# Antibody substitutions around an arginine on a BolA/IbaG protein

An arginine projects from a helix at the center of this binding site, offering an antibody both a charged tip and a hydrocarbon stem. It belongs to the target, a BolA/IbaG family iron-sulfur metabolism protein from Sphingomonadales.

Target sequence: MTVAQEMETLLKGAFAPSKLEIINDSAKHSGHSGDDGSGESHFTIVIESEHFSGVSRLNRQRKINGALGDIPGQRVHALAIKASAPDE

Starting antibody Fv: VH: QVQLVQSGAEVKKPGASVKVSCKASGYTFTDSYINWVRQAPGQGLEWMGWIYLEDGGTDYAQKVQGRVTMTADTSTSTAYMDLRSLRSDDTAVYYCARESLGYYIEAMDVWGQGTTVTVSS VL: DIVMTQTPLSLSVTPGQPASISCKSSQSLLLFPGVHLLYWYLQKPGQPPQLLIYELSKRASGVPDRFSGSGSGTDFTLKISRVEAEDVGIYYCMQLVNDTYTFGQGTKVEIK

Predicted complex (target, then binder):
């Protein structure tokens, strides 16, 4: 199971998103200080969920990090999050 | 090295305005928020608001809503806090503080040295 | 509005002895299961605040392991297992679960 597949499962379980896209950006960062050579070091998450209505951008990101457990900072070096509510 | 360097001390009369600058270096300026926090003499910390540097979005504390404007110039990596209609109880040290997005520590982790603003008759 | 109440407001500690600071919030600081948005800052004399603890119990970079945060819901504690001279200053708890950053009143820690 890839890191992206694990993240997809966790985010679907936590937020039942209406949109979810997990983009592996690791190849764009090959050879940078954050690159561990795994091919799974840098990701962008695009997610839309009703759970984000009325929630600030920072707190949406904190909810997502909470759902991902130890993946951010432990298994993924950099995680860019683009979180929205359905009518934004 | 990540740094926030603020403009120098200001002395103002009631009714005037002050604009404090906060120049960032050592990181990607637009990947973060800049928070402004003030501390009146002998008092605790009071959050004033933040600016998100990617799109210029802001949120202000209710106590200063209507009197504060936070802006940024991404070409110089500098954030600004403009406080208008100054009163004597605006006398404080004003700090800027970085809060990062997309990293595992999402907290005000780097602070400027502070800018003393004195409002007196 | 969330009110943050620290006790004690002042604390004198013999070097090498433990210290404990309480912070109580008027509402739960739980954002998501396992995530409390409770933070601790230290302001040493003449310096800007510095982050000690984020998200309840996580130590910021370079913070010694003698500092620990704990608690749940509305009741939180910062513990210093062995107070050293460099730990002198004012400790603030802070919350941001409601997107309004609110600090406690501060606890002054000094060496006696």

All structures here are predictions, and every effect on binding is computed from them rather than measured. Antibody residues are marked HC for heavy chain or LC for light chain, and numbering runs sequentially along each chain.

At the start, target R62 is surrounded by HC E99, which forms a salt bridge with it, and by HC E106, LC L31, LC L37 and LC L96. Target L58 meets HC Y33, HC E99 and HC L101, while target R57 meets HC Y52 and HC D55. Each variant is built on the incumbent, the best design so far, and compared with it.

## HC D55N/LC L31I

Computed binding falls sharply with HC D55N/LC L31I. In the incumbent, HC D55 in CDR-H2 forms a salt bridge with target R57, and LC L31 in CDR-L1 lies against target N59, R62 and K63. One substitution removes a charge and the other moves a branch toward the backbone. The variant cannot be placed reliably on the target, and either change could be responsible.

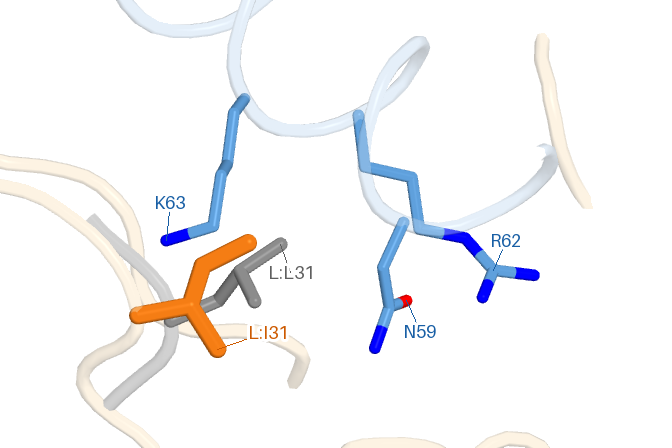
LC L31I beside target N59, R62 and K63, with the old side chain gray, the new one orange and target residues blue. Throughout, dashed lines are the polar contacts of just the one model drawn; the discussion ignores those that don't recur across predictions.

## HC Y33F/D55N

Pairing HC Y33F with HC D55N lowers computed binding. HC Y33 in CDR-H1 rests on target L58, and phenylalanine keeps its ring but lacks the hydroxyl. The modelled complex is again too uncertain to read. Both pairs remove the charge facing target R57, which casts suspicion on HC D55N without isolating it.

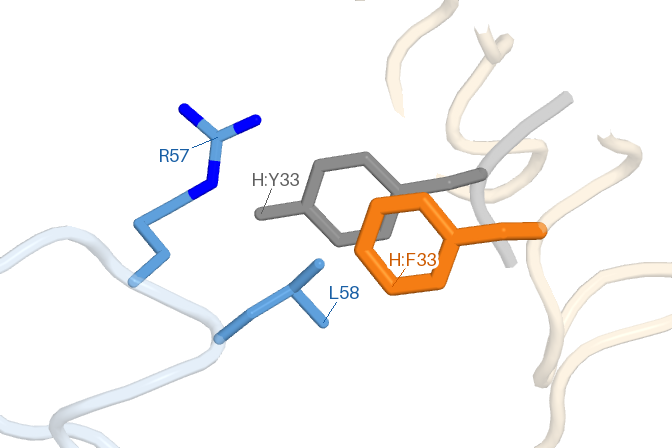
HC Y33F with target R57 and L58.

## LC L31S

On its own, LC L31S sends computed binding far down. No dependable binding geometry emerges, but serine is small and polar, so it probably cannot replace leucine's contact with target N59 and the stems of R62 and K63.

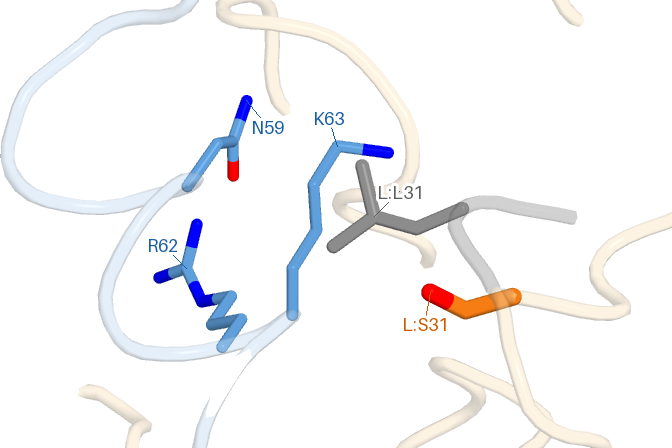
LC L31S with target N59, R62 and K63.

## LC L96Q

LC L96Q leaves computed binding about level. Glutamine at this CDR-L3 position still lies against target R62, although the backbone hydrogen bond to target N59 disappears, as does the packing of HC E106 against target Q61. Those losses appear to cost little. The starting design remains the incumbent.

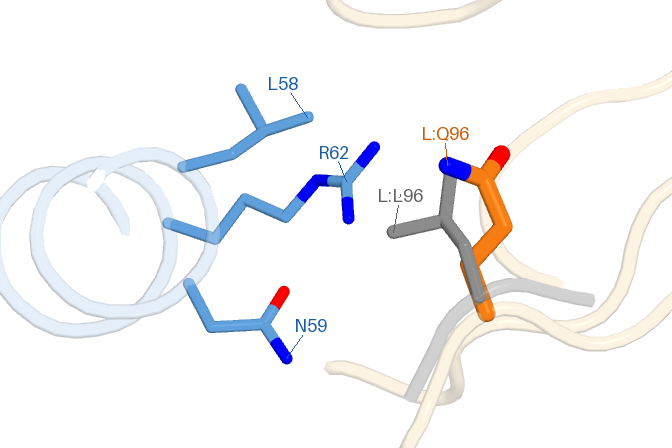
LC L96Q near target L58, N59 and R62.

## HC E106L

With HC E106L, computed binding rises greatly. The glutamate in CDR-H3 hydrogen-bonds to target Q61 and N65. Leucine gives up those bonds but still lies against target Q61 and R62 and keeps the backbone hydrogen bond to the latter. Elsewhere, HC Y33 gains a hydrogen bond to target R57 and HC L101 a backbone one to target Q61, while HC E99 leaves target L58 and LC L31 loses its backbone bond to target K63.

A likely explanation is that this spot suits a nonpolar group covering the side-chain stems, whereas a carboxylate pays heavily for shedding water. This variant becomes the incumbent.

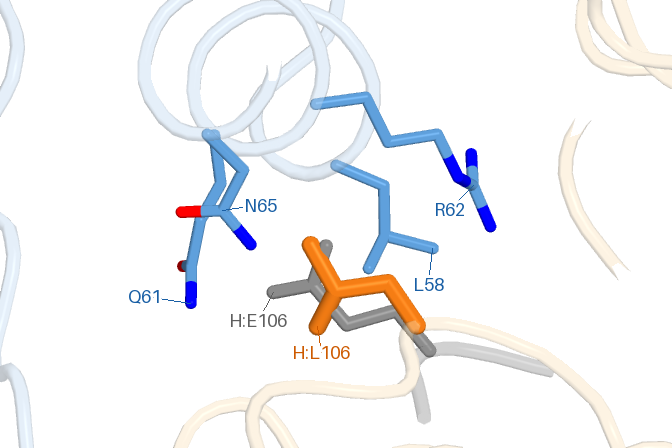
HC E106L among target L58, Q61, R62 and N65.

## LC L31F

Computed binding drops steeply with LC L31F. Phenylalanine still reaches target N59 and K63 but loses leucine's contact with target R62, and HC Y33 no longer hydrogen-bonds to target R57. Both side chains are hydrophobic, so the ring's size or flat shape is the probable problem.

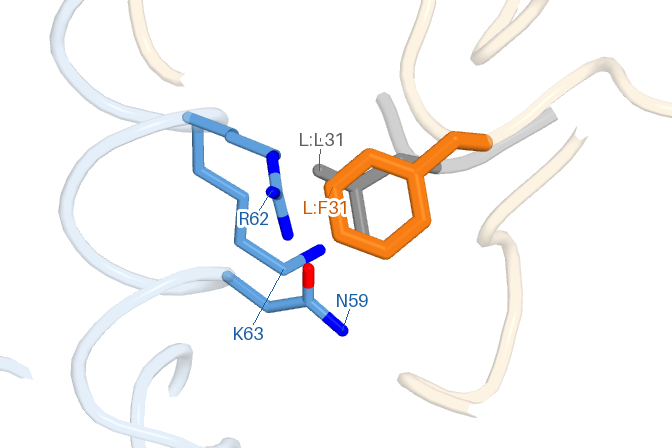
LC L31F beside target N59, R62 and K63.

## HC L106T

HC L106T brings computed binding down. Threonine retains leucine's contacts, reaches target L58 and adds a hydrogen bond to target R62, so the contacts alone do not explain the loss. Burying a hydroxyl may cost more than the new bond returns.

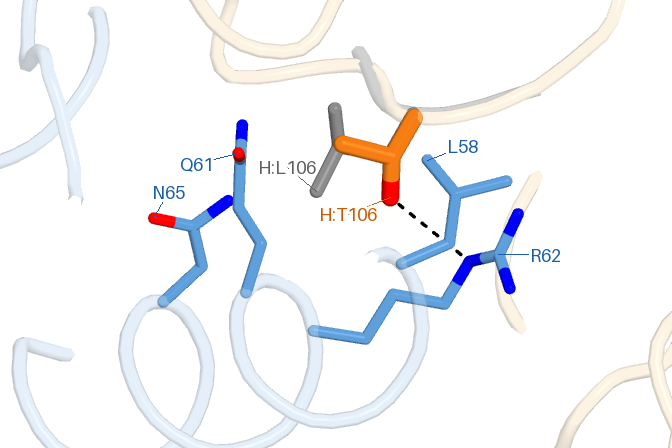
HC L106T among target L58, Q61, R62 and N65.

## HC L106N

Under HC L106N, computed binding goes down. Asparagine exchanges packing against target Q61 for a hydrogen bond and touches target L58, while LC D99 gains a salt bridge with target R62. Glutamate, threonine and asparagine all offer polar bonds here and all trail leucine, which supports a preference for nonpolar surface. HC L106 stays.

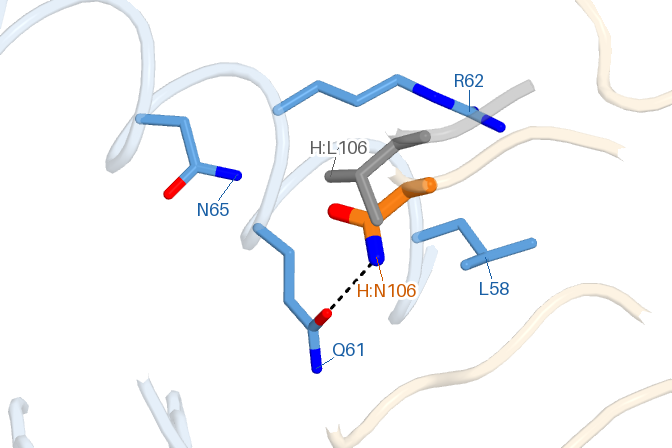
HC L106N among target L58, Q61, R62 and N65.

## LC L31I/D99E

The pair LC L31I/D99E reduces computed binding. Isoleucine makes a backbone hydrogen bond to target K63 but loses leucine's packing along target N59, R62 and K63. In CDR-L3, the longer glutamate keeps the hydrogen bond to target S56, drops the one to target N59 and leans on target L58. The lost packing is a plausible cause, though the two effects cannot be separated.

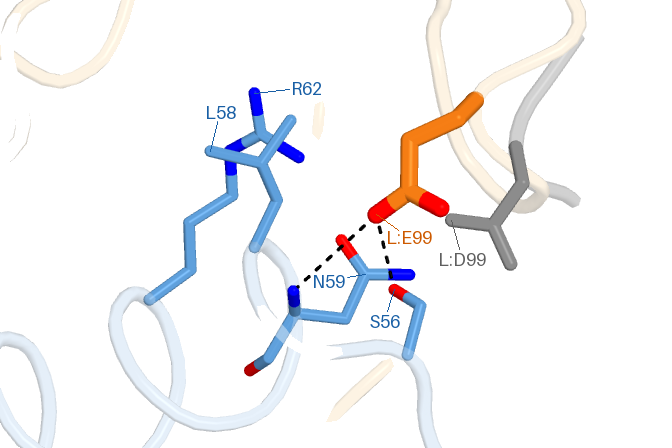
LC D99E with target S56, L58, N59 and R62.

## HC Y104N

Computed binding hardly moves with HC Y104N. The tyrosine in CDR-H3 rests on the target loop at P72 and G73, whereas asparagine makes no lasting contact. This suggests that the ring contributes little in this design. The incumbent keeps its tyrosine.

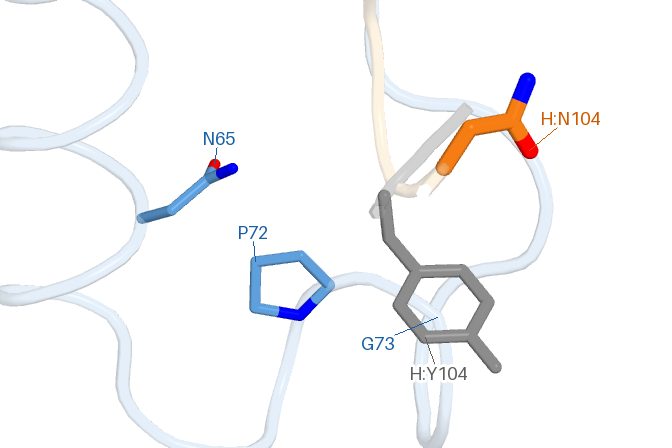
HC Y104N near target N65, P72 and G73.

## HC Y33A/L101H

HC Y33A/L101H causes a large fall in computed binding. Both original side chains cover target L58. HC Y33 also hydrogen-bonds to target R57, and HC L101 in CDR-H3 holds target Q61 through packing and a backbone hydrogen bond. Alanine and histidine only graze the target, although HC D55 regains its salt bridge with target R57. Uncovering the hydrophobic target L58 probably matters, but each substitution's share is unknown.

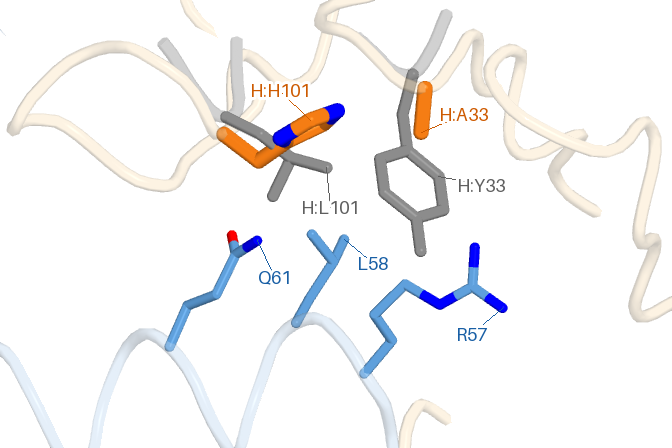
HC Y33A/L101H with target R57, L58 and Q61.

## LC L31W

With LC L31W, computed binding goes far down. Tryptophan touches target N59 and K63 and extends to target V55. As with phenylalanine, contact with target R62 is lost, along with the bond from HC Y33 to target R57. Serine and both aromatic residues fare badly, suggesting a space closely matched to leucine.

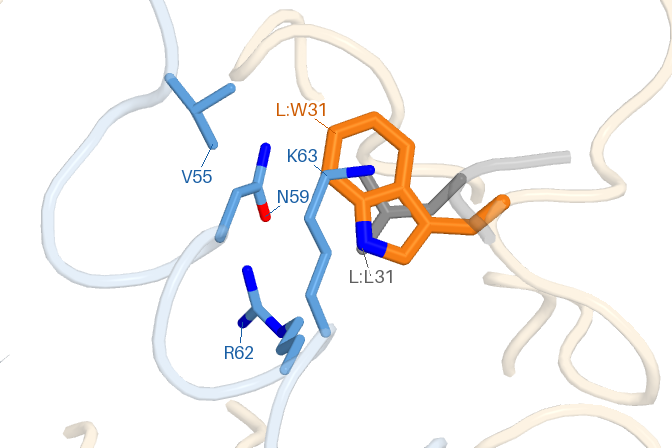
LC L31W beside target V55, N59, R62 and K63.

## LC L37S

Computed binding declines with LC L37S. This CDR-L1 leucine only brushes target N59 and R62 in the incumbent, and serine has no consistent contact. Such light contacts explain little, so the leucine may also help support its own loop.

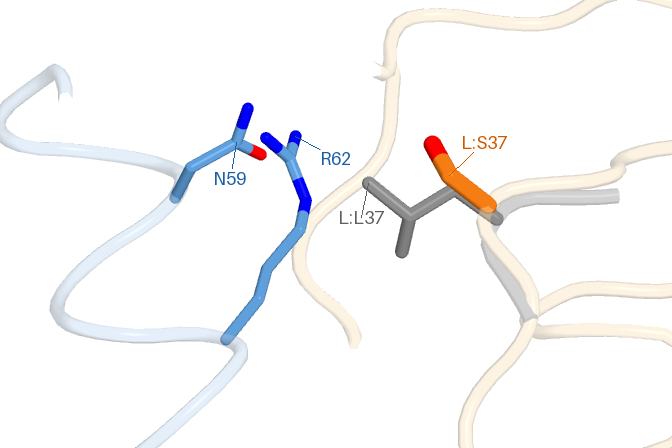
LC L37S near target N59 and R62.

## LC H36T/L96A

Together, LC H36T/L96A raise computed binding. Neither histidine nor threonine at LC position 36, in CDR-L1, maintains contact with the target, and LC A96 only skims target R62, where leucine sits firmly.

The gains appear elsewhere. LC Y101 hydrogen-bonds to target R62, HC D55 forms its salt bridge with target R57, and HC E99 returns to target L58. Meanwhile, HC Y33 loses its bond to target R57, HC L101 its contact with target L58, and HC L106 its backbone bond to target R62. Smaller side chains may let the interface settle differently, but neither substitution can be credited alone. Both pass into the new incumbent.

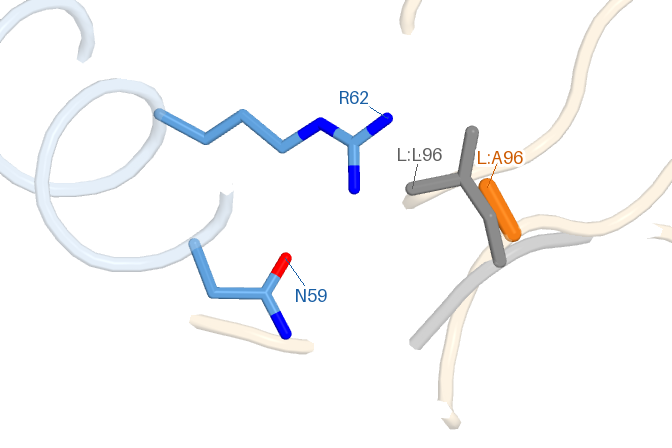
LC L96A with target N59 and R62.

## HC L101I/LC Y39R

Computed binding plunges with HC L101I/LC Y39R. Isoleucine stays against target Q61 but loses the backbone hydrogen bond to it. In CDR-L1, a tyrosine at the fringe of target R62 gives way to an arginine, bringing two positive charges close together. Repulsion is a reasonable explanation, though the HC substitution may contribute.

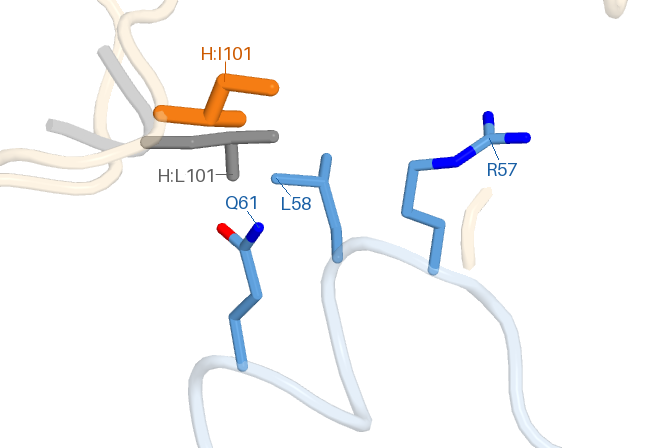
HC L101I with target R57, L58 and Q61.

## HC E99I

HC E99I moves computed binding up. Isoleucine in CDR-H3 preserves contact with target L58 and gives up the salt bridge with target R62. HC L106 now reaches target L58 and recovers its backbone bond to target R62, and HC Y104 gains a backbone bond to target N65. Both LC L31 and LC Y101 lose their hold on target R62.

As at HC position 106, a nonpolar side chain seems to serve better than glutamate, perhaps because the salt bridge does not repay the cost of burying a charge. This variant takes over as the incumbent.

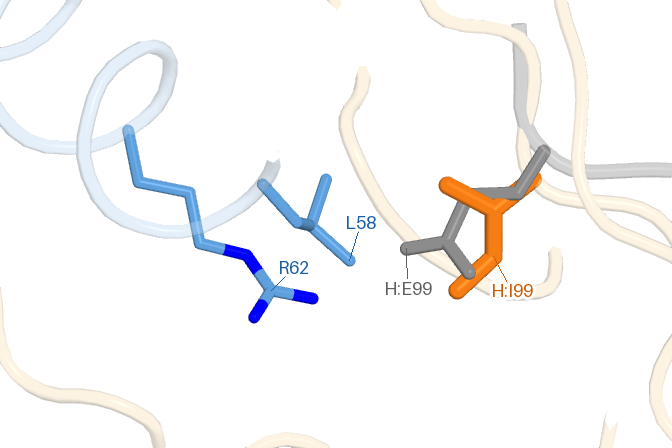
HC E99I beside target L58 and R62.

## HC Y33M/LC E55T

Combining HC Y33M with LC E55T takes computed binding down. Methionine still meets target L58, while threonine in CDR-L2 loses glutamate's faint contact with target R62. HC Y104 loses its bond to target N65, which HC L106 now touches, and LC F32 shifts from target A67 to A14. The loss could reflect the missing ring, the missing negative charge near the arginine, or both.

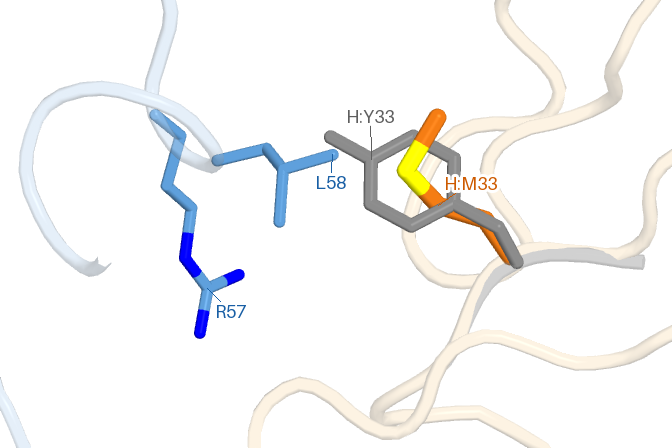
HC Y33M with target R57 and L58.

## HC I99W/LC Y39W

Computed binding is much lower with HC I99W/LC Y39W. HC W99 spans target L58 and R62, while LC W39, like the tyrosine it replaces, scarcely reaches target R62. HC Y33 bonds to target R57 again, and LC L31 and LC V35 gain contact with target R62. However, HC L106 loses both its contact with target L58 and its backbone bond to target R62. The added bulk may crowd CDR-H3, though neither tryptophan is tested alone. The incumbent stands.

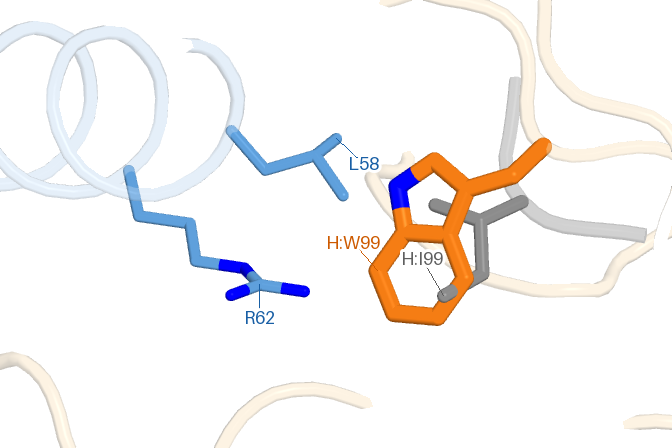
HC I99W beside target L58 and R62.

## The design carrying HC E99I/E106L and LC H36T/L96A

The best design of the series combines HC E99I/E106L with LC H36T/L96A. Its computed binding is far above that of the start, and its interface is predicted with confidence.

Final sequence: VH: QVQLVQSGAEVKKPGASVKVSCKASGYTFTDSYINWVRQAPGQGLEWMGWIYLEDGGTDYAQKVQGRVTMTADTSTSTAYMDLRSLRSDDTAVYYCARISLGYYILAMDVWGQGTTVTVSS VL: DIVMTQTPLSLSVTPGQPASISCKSSQSLLLFPGVTLLYWYLQKPGQPPQLLIYELSKRASGVPDRFSGSGSGTDFTLKISRVEAEDVGIYYCMQAVNDTYTFGQGTKVEIK

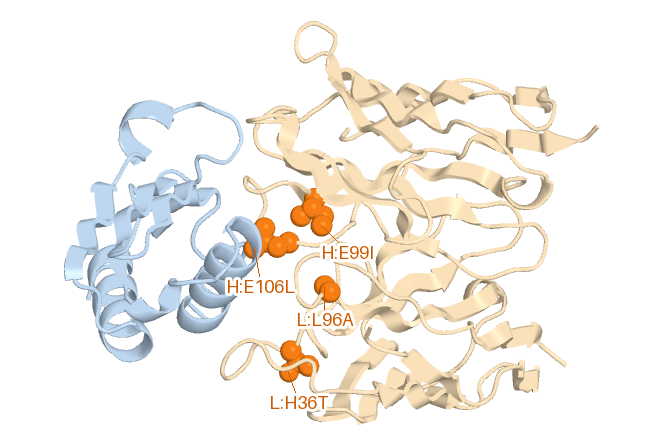
The whole final complex, with the target pale blue, the antibody pale orange and the side chains that differ from the start as orange spheres.

## What this target wants from a binder

The predictions favor medium-sized aliphatic side chains over the target helix at L58, Q61 and R62, despite the site's positive charge. HC I99, HC L101 and HC L106 supply that surface, and the two leucines add backbone hydrogen bonds. HC Y33 and HC Y52 flank them against target L58 and R57, while the ring of HC Y104 appears less important.

On the LC side, leucine is preferred at position 31, beside target N59 and K63, and over serine at position 37. LC F32, which is never varied, covers target F15, K63 and A67. LC D99 provides a hydrogen bond to target S56 and a salt bridge with target R62. LC T36 and LC A96 are favored as a pair.

The predictions argue against glutamate at HC position 99, polar side chains at HC position 106, and serine or aromatic rings at LC position 31. Paired substitutions also warn, less conclusively, against uncovering target L58 and against placing positive charge or bulky tryptophans beside target R62.